# Shaping a nanobody interface on a Vitis enzyme

The starting design is a 121-residue nanobody modelled against a largely hydrophobic patch of strands and loops on an ADP-ribosyl cyclase/cyclic ADP-ribose hydrolase from Vitis. All structures and binding effects here are computed, not measured.

Target sequence: MAFANPQSQRASSSSSSSSISIRGWNYDVFLSFMGMMKSYQEEKRLQQNFQKAIEESRICLIILSENYARSRRCLEELTKIMDCREQIGKLVFPIFYHVEPLHVREQIRSFGEALADHERNADHEEGRRKIEKRRATLTMVAGITGWWLKNR

Starting design: EVQLVESGGGVVQPGGSLRLSCAASGFTISGFLMYWYRQAAGIERELIASILPGGGTTYVDSVKGRFTISRDNSENTMYLQMNSLRAEDTGLYYCAAIDLYGVLEDLRTYWGQGTLVTVSS

This is the structural model for those sequences.
């Protein structure tokens, strides 16, 4: 169910630290990525309530890196972000971080390997339906105009 | 010191045009996602336009076809050309920047202080 109610104002107009950041990020941005970039304490808060954080953010940046799909949490975040895009017009910016958009679109190479691992560990009908949803969601995000940061 | 400074706001009649500028200092804009917000009185800020380092642009429906975001790396400045202005475009316009090369290291969003646009008959 999408959260579409008016949100509390979380304003920041400074080029320095934000006074109302609950995610360790500056105002209005949710960042979905695999790694240790978030602060430990803010990451714990965001991971417990990421659906609300995504609903309240105006921009979602998705760092689609080689290991992104290995994290079930990242795939859950991706699903929620894309549902919000469809339901309430959330602005979404995928960053293809040293991966080709085609690899995400068709779930091949590292994305294919990660999803195959999840399939092998799925032993219930619900788990298999989740994997089908994840594949469709990866295809959709790869169709959004984003930024491809090629290998160097 | 990192700064974004908006300029070009003013009073204009409906149907008129304005060009806003967002000049950056302390960093180069070439690797940044740059975008414009606007805030009308009593309303939350709304993101209206964005431009990627590679030049791809995105607009909200209410400004498509009327507003054009652009960037000049040699002047380290982003622009918003606003045409066919309407009363509902009145508000404080902010620019913002996110470092896409550094996003995995330390997320930073830089904000300007805003420039006022008033569309009145």
């Amino acid at each position: 169910m999408a959260f579409a109610n008016p949100q509390s104002q979380r304003a920041s107009s400074s080029s320095s630290s934000s006074s109302i950041s609950i995610r360790g990020w500056n105002y209005d941005v949710f960042l979905s990525f695999m790694g240790m970039m978030k602060s430990y304490q803010e990451e714990k808060r965001l991971q417990q309530n990421f659906q609300k954080a995504i609903e309240e953010s105006r921009i979602c940046l998705i760092i689609l890196s080689e290991n992104y799909a290995r994290s079930r949490r990242c795939l859950e975040e991706l699903t929620k972000i894309m549902d919000c895009r469809e339901q309430i017009g959330k602005l979404v910016f995928p960053i293809f971080y040293h991966v080709e958009p085609l690899h995400v679109r068709e779930q091949i190479r590292s994305f294919g390997e990660a999803l195959a691992d999840h399939e092998r560990n799925a032993d219930h009908e619900e788990g298999r339906r989740k994997i089908e949803k994840r594949r469709a969601t990866l295809t959709m995000v790869a169709g959004i105009t984003g930024w491809w940061l090629k290998n160097r | 010191e990192v700064q974004l400074v908006e300029s070009g706001g003013g009073v204009v009649q409906p149907g008129g045009s304005l060009r806003l500028s967002c000049a950056a200092s302390g960093f180069t804009i070439s690797g940044f996602l740059m975008y414009w917000y606007r805030q009308a009185a009593g309303i939350e800020r709304e993101l209206i336009a964005s431009i990627l380092p590679g030049g791809g642009t995105t607009y909200v429906d209410s400004v498509k076809g009327r507003f054009t975001i652009s960037r000049d790396n040699s002047e380290n400045t982003m622009y918003l050309q606003m045409n066919s202005l309407r009363a509902e475009d009145t508000g404080l316009y902010y620019c913002a920047a996110i470092d896409l090369y550094g996003v995995l290291e330390d997320l930073r969003t830089y904000w300007g202080q805003g420039t006022l646009v008033t569309v009145s008959s």

Numbering runs sequentially along each chain, not by an antibody scheme. The binder's CDR3 loop lays I98, L100, Y101, V103 and L104 across the patch. CDR1 and CDR2 cover target I59, F93 and W147, while framework E44 forms a salt bridge with target R58.

Each step changes the reference, meaning the best binder so far, which stays in place unless a variant outranks it.

## The loops over the hydrophobic strands

Binder L100 rests on target I95 and W147, D106 grazes target M37, and R108 has no steady partner. What does L100I + D106F + R108T do to the interaction?

It loosens the predicted interaction, and no reliable pose emerges. Isoleucine branches closer to the backbone and may fit less well, though any of the three changes could be responsible.

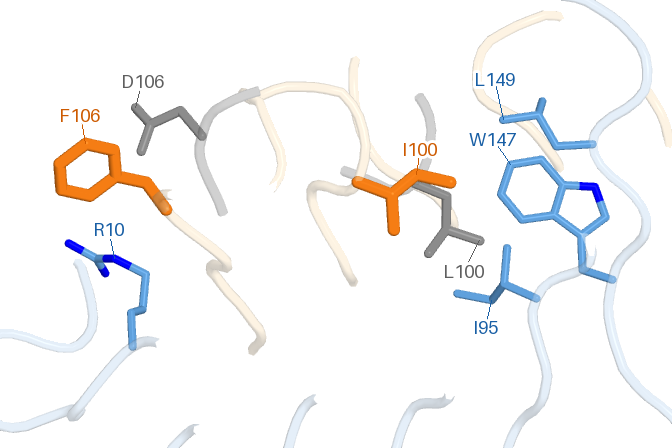
L100I and D106F near target I95, W147 and L149, with old side chains gray, new ones orange and target residues blue. Throughout, dashed lines are the polar contacts of just the one model drawn; the description keeps to bonds found in a majority of the models.

Binder P53 sits against target W147, E105 brushes target M37, and T109 makes no lasting contact. Does P53F + E105Y + T109Y undermine what the reference does well?

Yes, predicted binding suffers. The pose is uncertain, but three added aromatic rings may be too bulky.

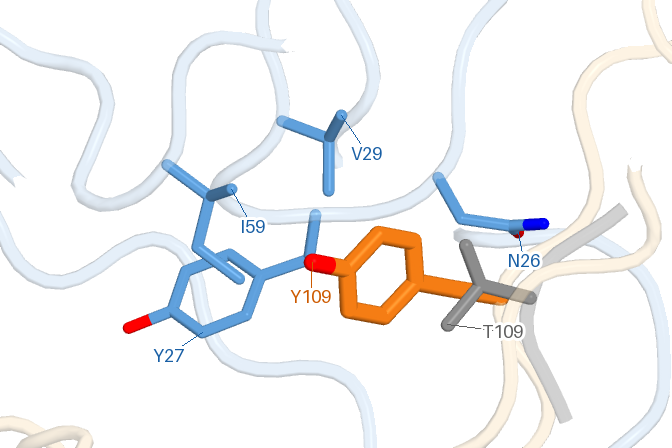
T109Y laid onto the reference pose, near target N26, Y27 and V29.

Consider V103F + L104K, where the valine touches target L31 and I63 and the leucine touches target F33, I63 and Y97. Does it raise, lower or preserve binding?

It lowers predicted binding and leaves no dependable pose. Burying lysine's charge is probably costly, and phenylalanine may crowd its neighbours.

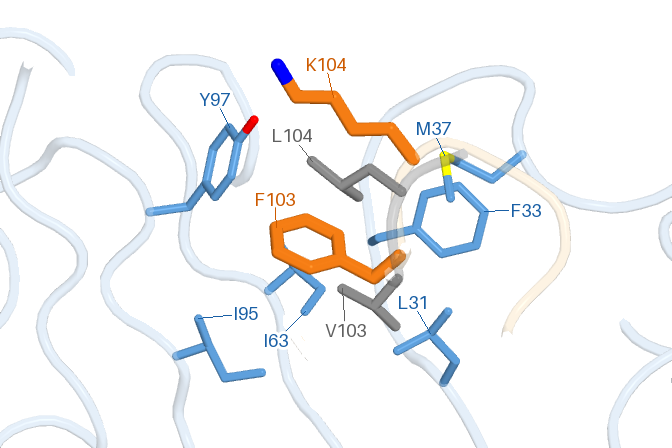
V103F and L104K laid onto the reference pose, among target L31, F33, I63 and Y97.

Binder L33 leans on target F93, while L107 has no regular partner. Which binds more strongly, L33I + L107T or the reference?

The reference is predicted to. The variant cannot be placed reliably, so contacts offer no explanation.

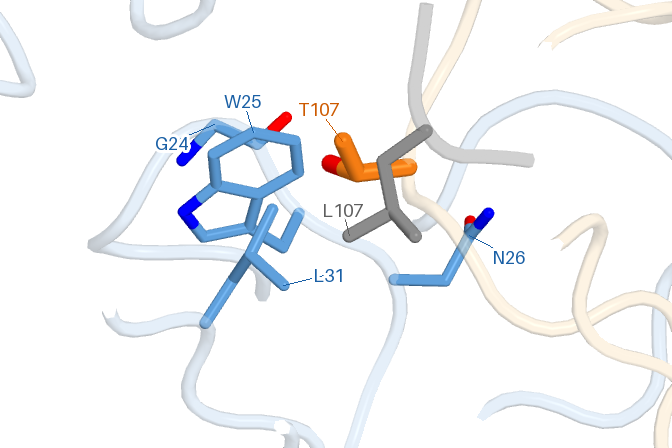
L107T laid onto the reference pose, near target W25, N26 and L31.

Binder V103 contacts target L31 and I63, and E105 skims target M37. What would you anticipate from V103Y + E105V?

A decline is predicted, with no trustworthy pose. Tyrosine may be too large for the valine's site.

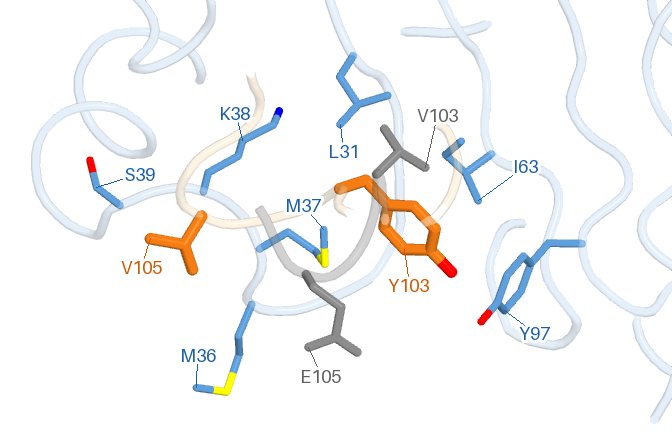
V103Y and E105V laid onto the reference pose, near target L31, M37 and I63.

## CDR3 and the rim of the patch

Binder E105 only just reaches target M37, and T109 has no steady contact. What does E105M + T109Q do to the interaction?

It tightens the modelled interaction, and this variant becomes the reference. The binder shifts, with Q109 grazing target V29 and M105 finding no lasting partner. Such sparse contacts do not explain the gain.

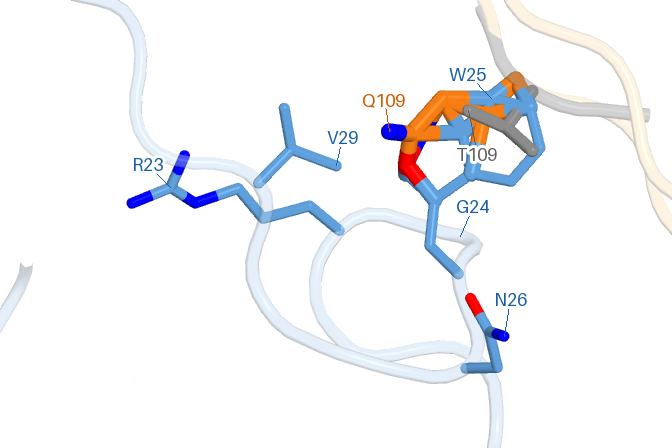
T109Q near target W25, N26 and V29.

Binder V103 lies against target L31 and I63, while A97 and D106 hold no steady contacts. Does A97R + V103L + D106N undermine the reference's fit?

Yes, predicted binding falls sharply, and no credible pose remains. Arginine might disturb the base of CDR3, or leucine might fit poorly at 103.

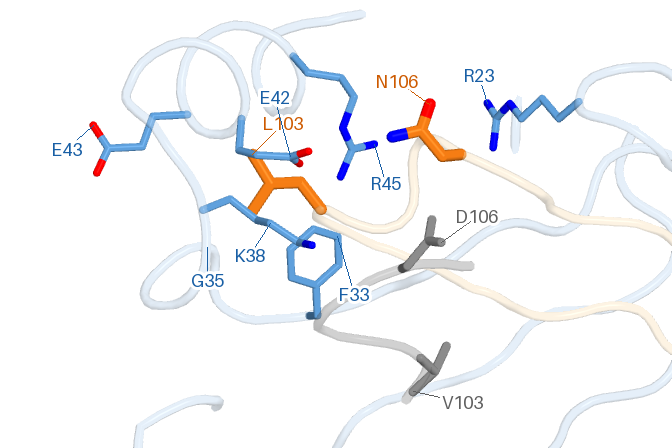
V103L and D106N laid onto the reference pose, near target F33, G35 and K38.

Consider G102R + M105E + Q109T, where only the glutamine touches the target, lightly at V29. Does it raise, lower or preserve binding?

It raises predicted binding and becomes the reference. In a shifted pose, T109 hydrogen-bonds to target D28, and Y101 leaves target W147. Two changes restore starting residues, so G102R alone accounts for the advantage over the start. R102 has no steady partner, which suggests that replacing flexible glycine acts through loop shape or overall charge.

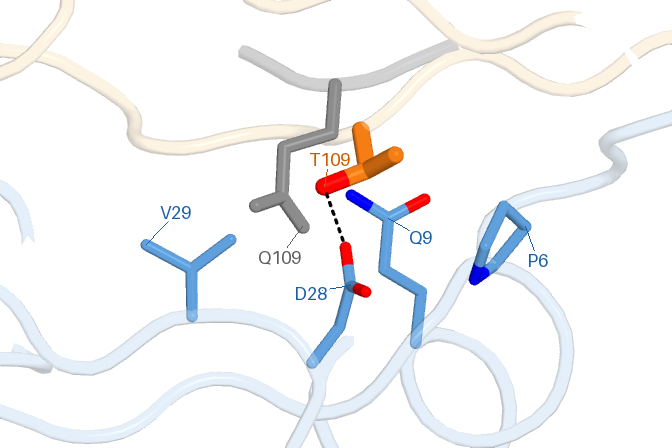
Q109T near target D28 and V29, with the old binder laid onto the new pose.

## CDR2 and the flanks of CDR3

Binder P53 rests on target W147, and D106 now brushes target Q41. Which binds more strongly, P53M + D106H or the reference?

The reference, by prediction. M53 still meets W147, H106 grazes target M37 and Y40, and the shifted pose adds contacts with target Q7, Y40 and F93. These do not explain the decline, though proline's rigidity may matter.

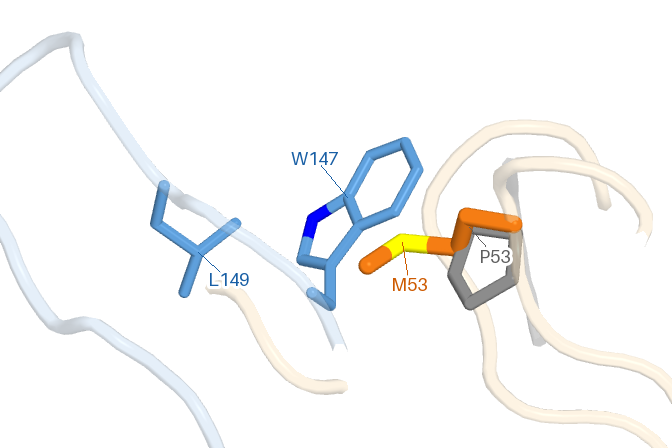
P53M beside target W147 and L149.

With binder P53 on target W147 and V103 on target L31 and I63, what would you expect from P53L + V103I?

A steep decline is predicted, without a reliable pose. Both replacements are hydrophobic, so shape probably matters at one or both sites.

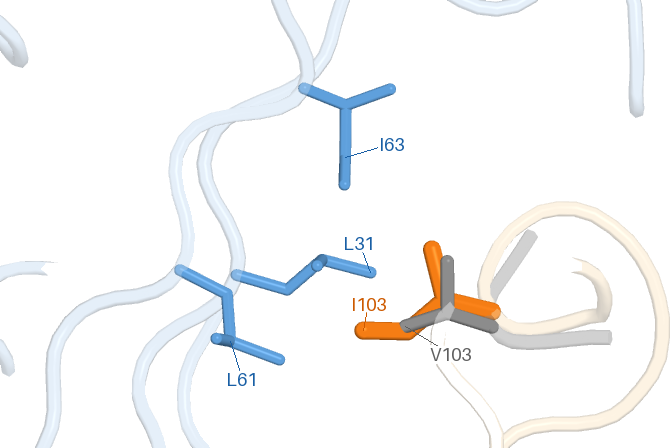
V103I laid onto the reference pose, near target L31, L61 and I63.

Binder L107 now nestles against target F3, V29 and L31, while Y110 has no steady partner. What does L107M + Y110F do to the interaction?

It loosens the computed interaction. The pose shifts, M107 keeps only L31, and F110 gains nothing. Thinner packing at 107 is a plausible cause.

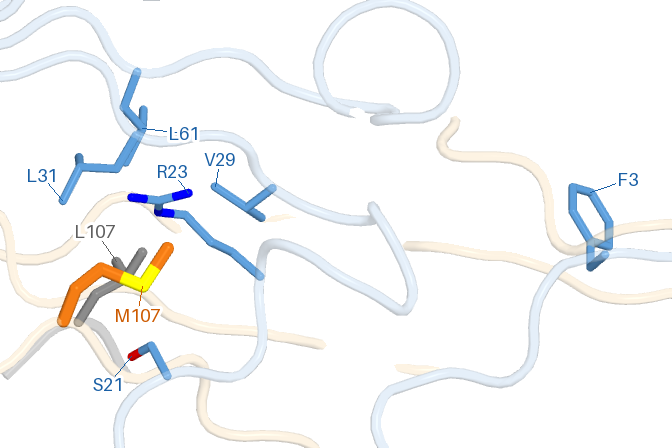
L107M near target F3, V29 and L31.

Binder S50 contacts target F93, and G54 skims target W147. Does S50F + G54H undermine what the reference achieves?

Yes, predicted binding is far weaker. F50 meets target I59 and F93, and H54 lies on W147, but the binder adopts a different pose. The added bulk may force it out of its earlier seat.

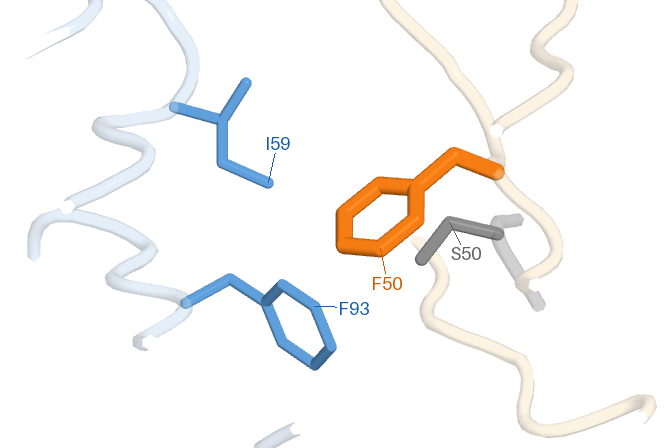
S50F beside target I59 and F93.

Consider G56P + L104I + Y110F. The glycine grazes target T145, the leucine sits among target F33, I63 and Y97, and the tyrosine has no lasting contact. Does binding rise, fall or hold?

Predicted binding falls. I104 trades F33 for target M36, while contacts at 56 and 110 are unchanged. As the binder shifts, L52 gains target F93, but Y35 loses target I59 and L47 loses target L91. Leucine's shape may seat the loop better.

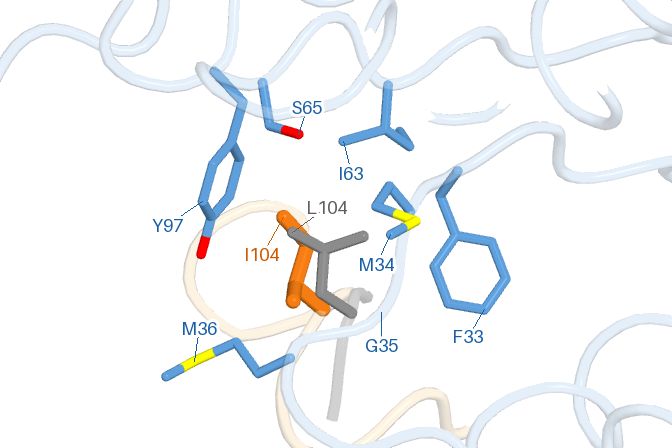
L104I among target F33, M36, I63 and Y97.

## Around target D28 and Y97

Binder Y101 leans on target L149, and T109 hydrogen-bonds to target D28. Which binds more strongly, Y101A + T109R or the reference?

The variant is predicted to be stronger and becomes the reference. R109 forms a salt bridge with D28, and A101 makes a backbone hydrogen bond to target Y97. The shifted pose also brings L52 onto target F93, V103 onto Y97, and L107 into a backbone hydrogen bond with target Y40. Charge pairing and a closer approach allowed by alanine may both contribute.

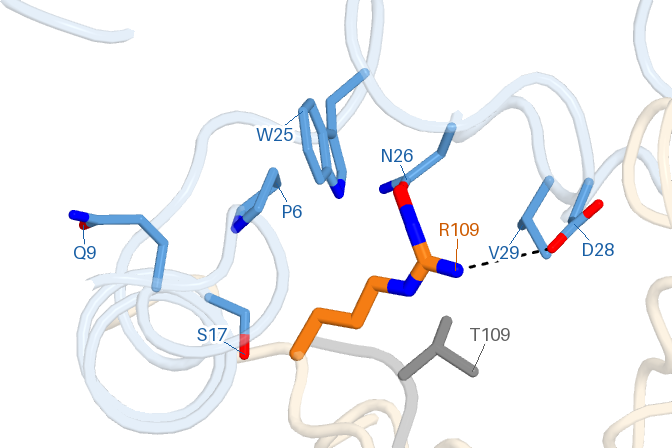
T109R near target N26, D28 and V29.

Binder R108 has no steady partner, whereas R109 pairs with target D28. What would you anticipate from R108P + R109A?

A large drop in predicted binding. The salt bridge disappears, A109 merely brushes target P6, and L107 leaves target Y40 as the pose shifts. Losing the charge pair probably hurts, and proline may also distort the loop.

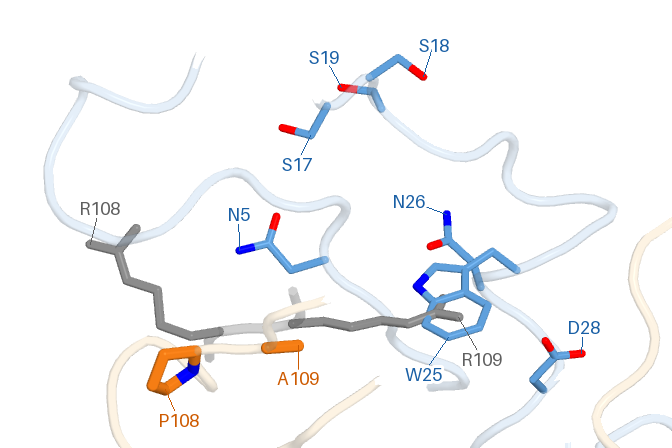
R108P and R109A near target W25, N26 and D28.

Binder S50 lightly touches target I59 and F93, P53 meets target W147, and L104 contacts target F33, I63 and Y97. What does S50Y + P53L + L104W do to the interaction?

It greatly loosens the modelled interaction. Y50 lies on target L91 and F93, and L53 keeps W147. W104 exchanges F33 for target G35 and S65, while V103 loses Y97. The larger side chains may overfill a snug interface.

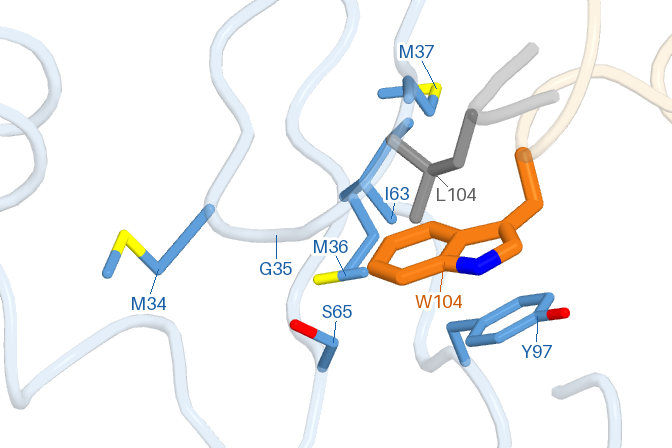
L104W among target G35, I63, S65 and Y97.

Binder S50 skims target I59 and F93, and V103 rests on target I63 and Y97. Does S50M + V103L undermine the reference's fit?

Yes, predicted binding drops steeply. M50 presses on I59, and L103 keeps both partners while adding a backbone hydrogen bond to Y97. The binder shifts, bringing V60 onto target R58 but breaking the salt bridge to target D28 and the hydrogen bond to target Y40. Local gains seem to cost more valuable contacts elsewhere.

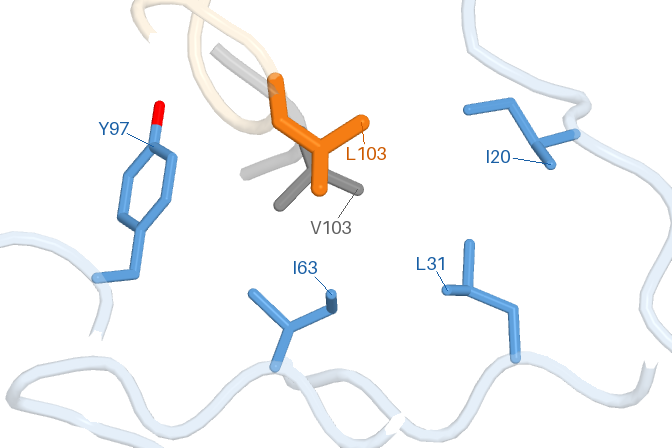
V103L near target L31, I63 and Y97.

Consider I98M + R109H, where the isoleucine touches target V29 and the arginine pairs with target D28. Does it raise, lower or preserve binding?

It lowers predicted binding. In a shifted pose, M98 grazes target F3 and L61, H109 lies on F3, and L107 loses target Y40. Binder Y37 gains a hydrogen bond to D28, but the shorter, mostly neutral histidine is probably a poor substitute for arginine.

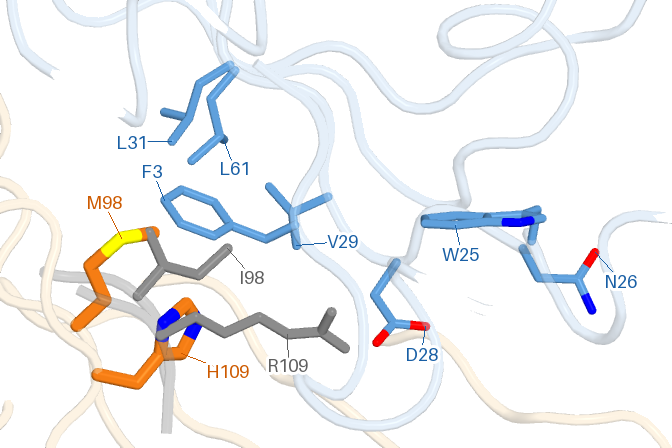
I98M and R109H near target F3, D28, V29 and L61.

## The whole interface

The best design overall is the start plus Y101A + G102R + T109R. Its predicted binding is far better than the start's, with moderate confidence in the modelled interface.

Final design: EVQLVESGGGVVQPGGSLRLSCAASGFTISGFLMYWYRQAAGIERELIASILPGGGTTYVDSVKGRFTISRDNSENTMYLQMNSLRAEDTGLYYCAAIDLARVLEDLRRYWGQGTLVTVSS

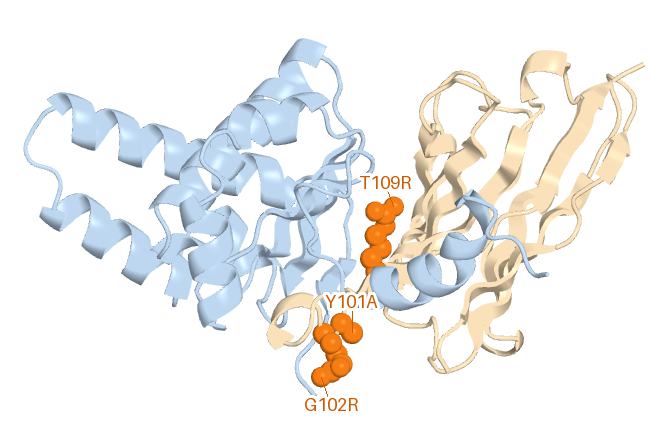
The final complex, with the target pale blue, the binder pale orange and side chains that differ from the start as orange spheres.

The predictions favor a closely fitted aliphatic core in CDR3: I98 on target V29, L100 on target I95 and W147, and V103 and L104 on target I63 and Y97. In CDR2, L52 covers target F93 and P53 meets target W147, while binder Y35 and L47 pack beside target D28.

Around that core, they favor arginine at 109 to pair with target D28, together with a small residue at 101 and backbone hydrogen bonds to target Y97 and Y40. Leucine suits 107, and arginine is preferred to glycine at 102 despite having no steady contact.

They disfavor variants that enlarge S50 or replace P53, V103 or L104, even conservatively. Those changes always come with others, so individual blame is uncertain, but the pattern suggests avoiding extra hydrophobic bulk and preserving the fit of the whole interface.